An arginine flanked by two prolines marks the binding site on this target, a DUF3055 family protein. From that loop the site extends across strands to a hydrophobic C terminus, and the helical, 83-residue minibinder meets it mainly with its third helix.

Target sequence: MMNTHAQEMIRESENKEIHLKMIEFNVRGNDVVATFLYEDLFEAEDVHLAPRPKDPMFLHVDDLEEITEALDEKGIAYHIRNDEFI

Starting binder: SLFDEFDELGEILDEAAESGEPISKELKERFLRFYNRAMRVKEEIMNLGIELSRENWERFVMMLSFLRWYRNVVKRLYKKGQQ

This is the structural model for those sequences.
């Protein structure tokens, strides 16, 4: 069974109301924060901007390889920063 | 405080986003001042190597994530009022 965090990220990549551009992983020691960066929708006149972005996910670094392998398999863009600050 | 003002602006902008109504120039400028203040705090923390507690780090990351989204909300709702 695929990692549950990866499943959440894949579901967000399939969100039809807002287009995920990439996932940014910020690593601090053993803690990882995944944040979701979205494409600007082409000037939808009545966009209402209704879909709020998905909240950041807080992960353990030990899960990162499995998660990124799943993202690679699905073609989902991501970037890993190894700063101890965001 | 920074987090208190963020919470207040977030409530206002969440309401505006749900209604889809244009926002005032005053609200746009207030948000942009806050945005710039938050970015300066981020740069200061990074440049000075300030270590944050895990709680404050997570809270700060959470805020920055929402600020990127709120910037888009502000841009679109202000532009809507310029028609």
């Amino acid at each position: 069974m695929m990692n549950t965090h990866a499943q959440e990220m894949i579901r967000e990549s399939e969100n039809k109301e807002i287009h995920l551009k990439m996932i940014e992983f910020n690593v601090r020691g053993n803690d990882v924060v995944a944040t979701f960066l979205y494409e600007d929708l082409f000037e939808a006149e009545d966009v209402h901007l209704a879909p709020r972005p998905k909240d950041p996910m807080f992960l353990h670094v030990d899960d990162l390889e499995e998660i990124t392998e799943a993202l690679d398999e699905k073609g989902i863009a991501y970037h890993i920063r190894n700063d101890e600050f965001i | 405080s920074l987090f208190d003002e963020f919470d207040e602006l977030g409530e206002i902008l969440d309401e505006a986003a749900e209604s889809g109504e244009p926002i005032s120039k005053e609200l746009k400028e207030r948000f942009l001042r806050f945005y710039n203040r938050a970015m300066r705090v981020k740069e200061e923390i990074m440049n000075l190597g300030i270590e944050l507690s895990r709680e404050n780090w997570e809270r700060f990351v959470m805020m920055l994530s929402f600020l990127r989204w709120y910037r888009n909300v502000v841009k679109r709702l202000y532009k809507k009022g310029q028609q």

Every structure and every effect on binding described here is computed, and none is measured. Each variant changes the incumbent, the best binder so far, and its changes carry forward only if it ranks higher.

The first variant pairs L52V, at a loop leucine that grazes target R28 and F85, with K79G, at a helix 3 lysine with no lasting contact. Interaction is predicted to be disfavoured. No reliable pose emerges; glycine may weaken the helix, but the two changes cannot be separated.

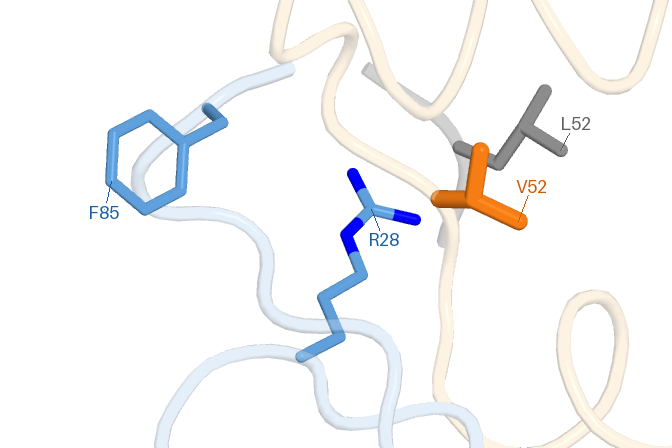
L52V beside target R28 and F85, with the old side chain gray, the new one orange and target residues blue. Dashes in these pictures mark polar contacts in a single prediction; the discussion ignores those that don't recur across predictions.

W57E and E58L alter helix 3, where W57 lies against target R28, D31, V33 and I86, and E58 against target F58. With both in place, the target is expected to be engaged worse than by the incumbent. The pose is uncertain, but glutamate probably replaces the broad indole poorly, especially near acidic D31.

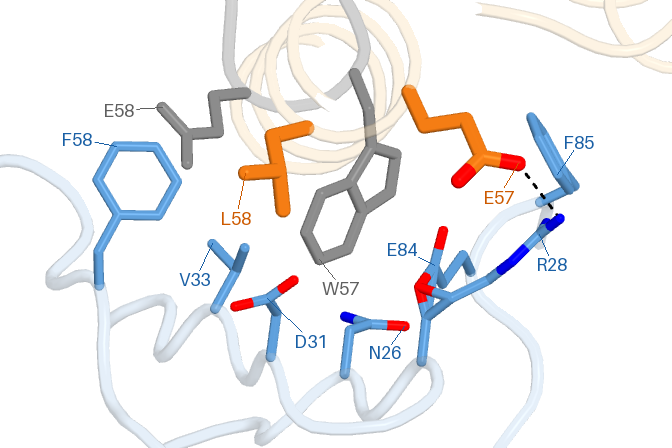
W57E and E58L among target R28, D31, V33 and F58.

D14N neutralises the helix 1 aspartate that pairs with target R52, while R68W replaces a helix 3 arginine skimming target E24, T35 and L37. Predicted binding strength is lower than the incumbent's. Without a dependable pose, lost charge and added bulk both remain possible causes.

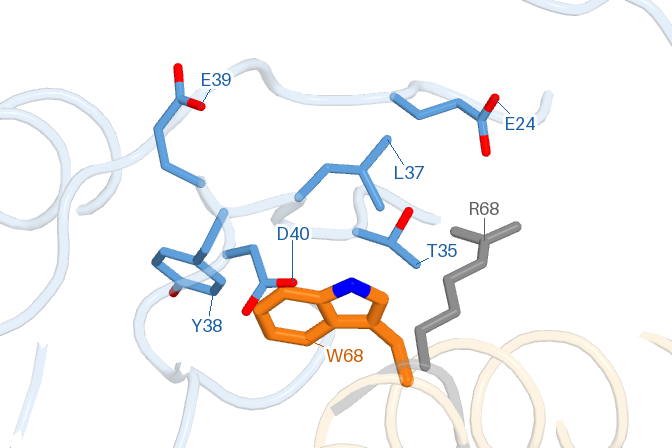
R68W near target E24, T35 and L37.

R54K and W57K put lysines at the helix 3 arginine bridging to target D31 and the tryptophan covering target R28 and V33. This binder should, by prediction, bind less avidly than the incumbent. Its contacts are unresolved, though lysine plausibly keeps the arginine's charge without matching the tryptophan's flat surface.

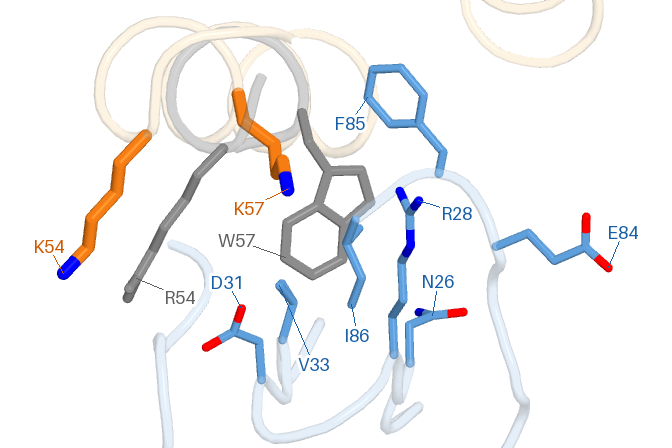
R54K and W57K near target R28, D31 and V33.

The binder is next changed by I45T, where helix 2 touches target F85, and E58D, where helix 3 touches target F58. What follows for modelled binding is impairment. Both side chains become smaller, but no settled pose shows which loss matters.

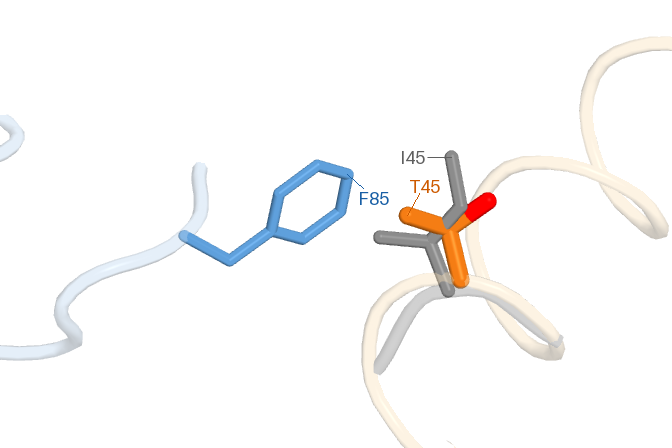
I45T beside target F85, with the variant laid onto the incumbent's pose.

F66N and Y70M remove two helix 3 rings: F66 rests on target R52, P53 and D55, and Y70 just reaches R52. Predicted interaction is essentially unaffected, so the incumbent stays. N66 hydrogen bonds to target R52, M70 makes no stable contact, and binder V61 loses target I86. The polar contact may offset the lost packing.

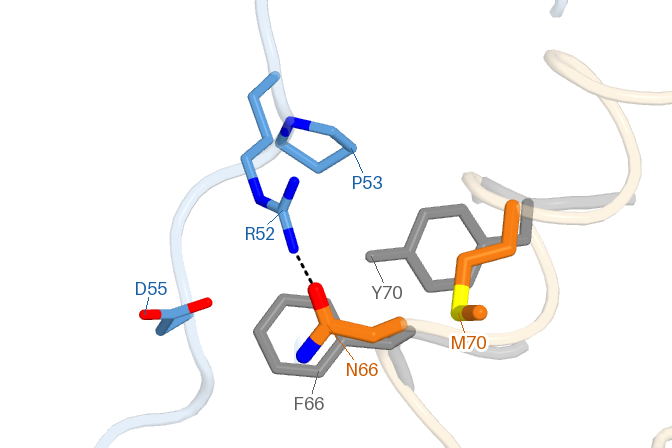
F66N and Y70M beside target R52, P53 and D55.

E51L, in the loop before helix 3, and V73A, within that helix, replace residues with no consistent target contact. With these in place, computed engagement is worse than the incumbent's. The binder has no convincing placement, and the earlier contacts do not explain why.

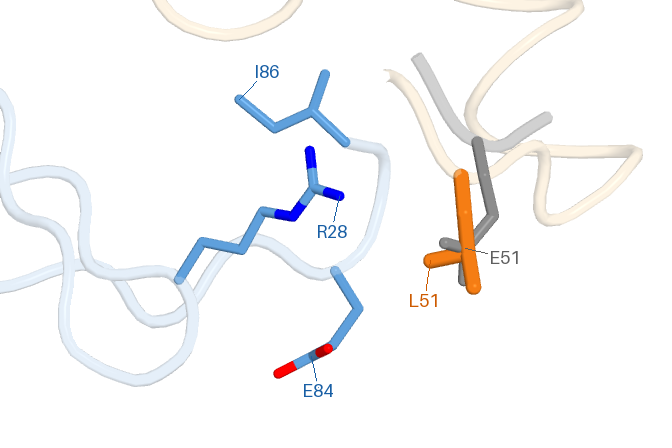
E51L near target R28, E84 and I86.

D14N and R54E change the binder's salt-bridge partners for target R52 and D31, respectively. Modelled binding strength is lower than the incumbent's. The geometry is unresolved, but removing one charge pair and making the other repulsive is a likely cause.

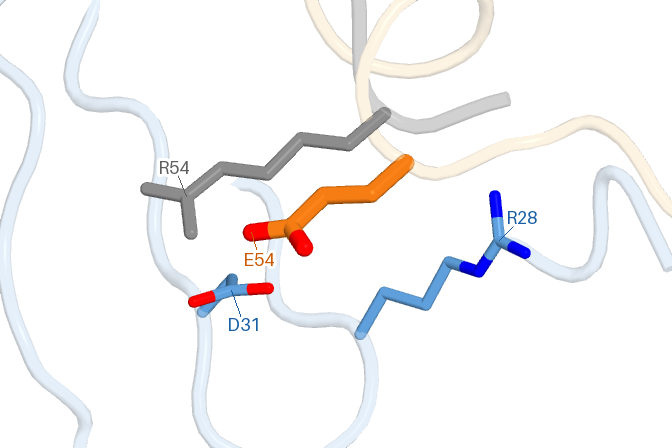
R54E beside target R28 and D31.

K42Y replaces a helix 2 lysine lying against target F85, and V73M lengthens a valine with no regular partner. This binder is expected to bind less avidly than the incumbent. No trustworthy pose results, so crowding by the bulkier side chains is only a guess.

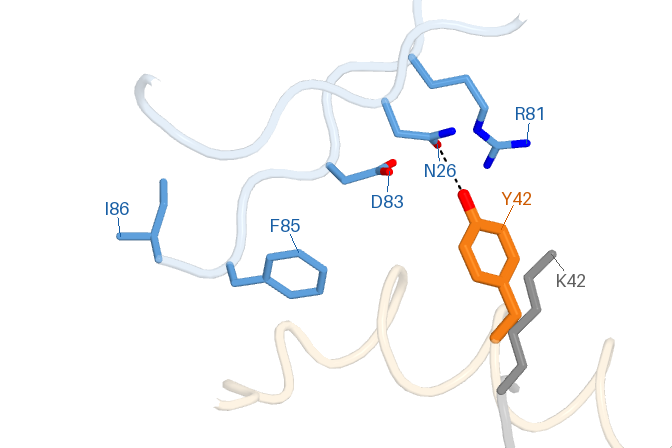
K42Y near target D83, F85 and I86.

W57R replaces the tryptophan over target R28, D31, V33 and I86, and S65R the helix 3 serine against target P56. The predicted consequence is impaired binding, with no clear pose. Arginine might lack the ring's hydrophobic coverage at 57, or be too large at 65.

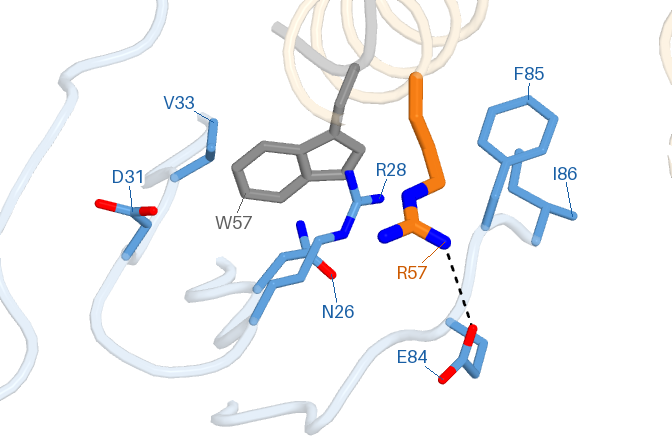
W57R among target R28, D31, V33 and I86.

D14L removes the charge facing target R52, and E58D shortens the side chain on target F58. Under this variant, interaction is computed to be disfavoured. New contacts cannot be assigned, but every variant lacking D14 ranks lower, suggesting that its salt bridge helps, although it is never changed alone.

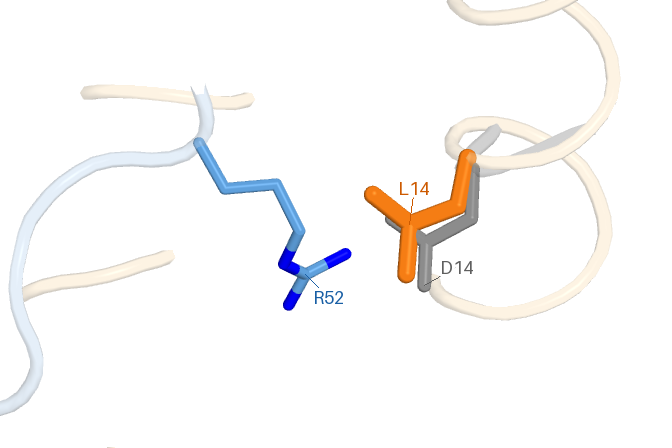
D14L beside target R52, with the variant laid onto the incumbent's pose.

A17S changes a helix 1 alanine that brushes target H48 and L49, while W57E again replaces the ring over target R28 and V33. The target is engaged worse in the prediction than by the incumbent. The pose is indeterminate, but similar results with different companion changes point toward the missing tryptophan.

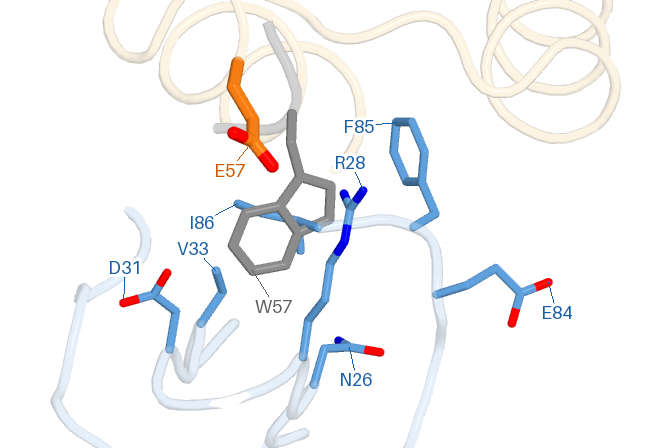
W57E near target R28, D31, V33 and I86.

S53E changes a loop serine without a steady partner, and W69M the helix 3 tryptophan against target I18, P51, R52 and P53. Computed binding strength falls below the incumbent's. No firm pose is available, though methionine probably covers the proline-rich loop less well than an indole does.

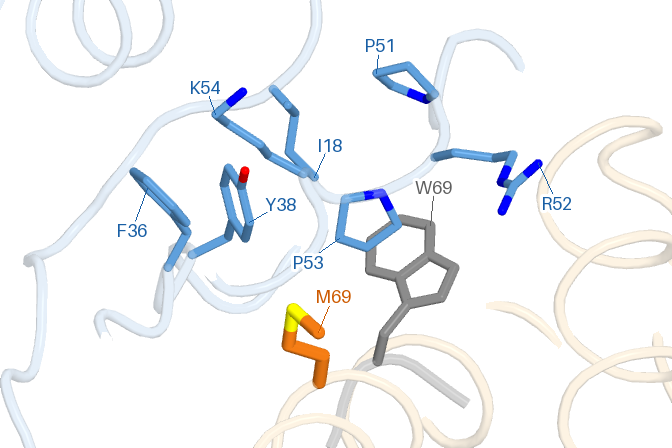
W69M among target I18, P51, R52 and P53.

I45T returns at the contact with target F85, now with R76V, at a helix 3 arginine resting on target V47. This binder is predicted to bind more avidly than the incumbent, and both changes carry forward. T45 still touches F85, while V76 sits against target H48 and L49. Binder W69 gains hydrogen bonds to the backbone of target A50 and P51, and binder N72 to that of A50. The compact, nonpolar valine may let the helix settle closer to this loop. Threonine seems acceptable here, which casts suspicion on E58D in the earlier pairing without proving it harmful.

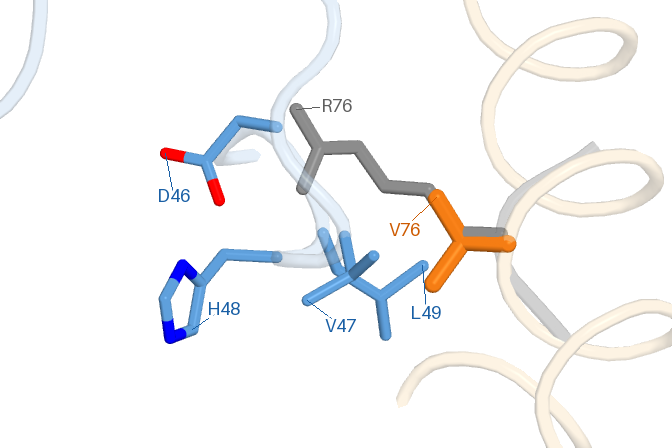
R76V beside target D46, V47, H48 and L49, with the old binder laid onto the new pose.

V61I and M62I change the middle of helix 3, where V61 meets target V33 and M62 meets target P56 and F58. What follows for predicted binding is enhancement, and this variant becomes the incumbent. I61 reaches target N26 and I86 as well as V33, while I62 keeps the methionine's partners. The backbone of binder S53 hydrogen bonds to target R28, W57 adds target V27 and R68 adds target L41, although L64 loses target I86. Fuller packing at 61 is a plausible reason, but neither change is tested alone.

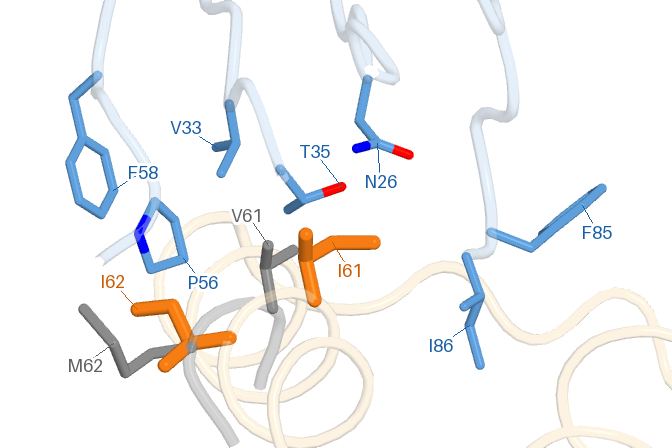
V61I and M62I among target N26, V33, P56, F58 and I86.

F66R replaces the ring against target R52, P53, D55 and P56, and R68Q the arginine against target L41 and F42. Interaction is predicted to be favoured, and both changes are kept. R66 forms a salt bridge with target D55 despite lying near the like-charged R52, and Q68 retains F42. Binder W57 gains target F58 and a hydrogen bond to the backbone of target F85, which binder F60 now also touches. Binder E51, L52 and S53 lose their polar links to target R28. As with asparagine earlier, a polar partner for this charged loop seems able to replace the ring at 66, though glutamine may contribute to the gain.

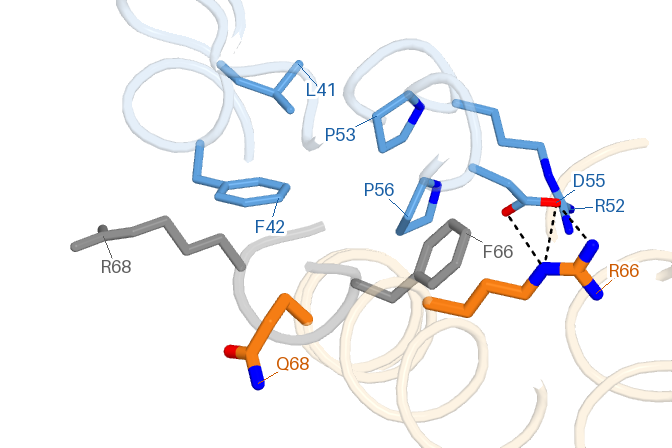
F66R and R68Q near target L41, F42, R52 and D55.

This last variant is the best overall, carrying I45T, V61I, M62I, F66R, R68Q and R76V. It ranks far above the start in predicted binding, and its interface is modelled with confidence.

Final binder: SLFDEFDELGEILDEAAESGEPISKELKERFLRFYNRAMRVKEETMNLGIELSRENWERFIIMLSRLQWYRNVVKVLYKKGQQ

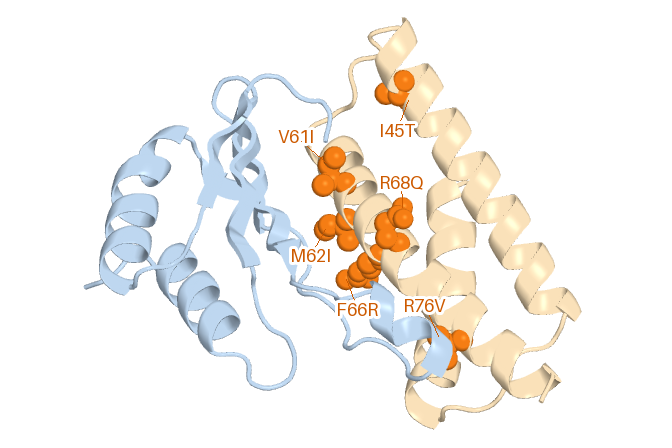
The final complex, with the target pale blue, the binder pale orange and side chains that differ from the start as orange spheres.

The predictions favour a binder whose third helix carries two tryptophans: W57 over target R28, D31, V33, F58 and F85, and W69 against target F42 and the loop from A50 to P53. Between them, they favour isoleucines at 61 and 62 around target F58, a small residue at 65 against target P56, and arginine at 66 paired with target D55. Further along, neutral Q68 and N72 meet target F42, while nonpolar V73, V76 and L77 gather on target L49. Binder T45, M46, L52 and F60 surround target F85, and D14, R54 and K75 supply opposite charges for target R52, D31 and D46.

The predictions argue against replacing either tryptophan with a flexible or charged side chain, neutralising D14, reversing the charge of R54 or shortening E58. Because every variant combines changes, these preferences are firmer for the combinations than for any single position.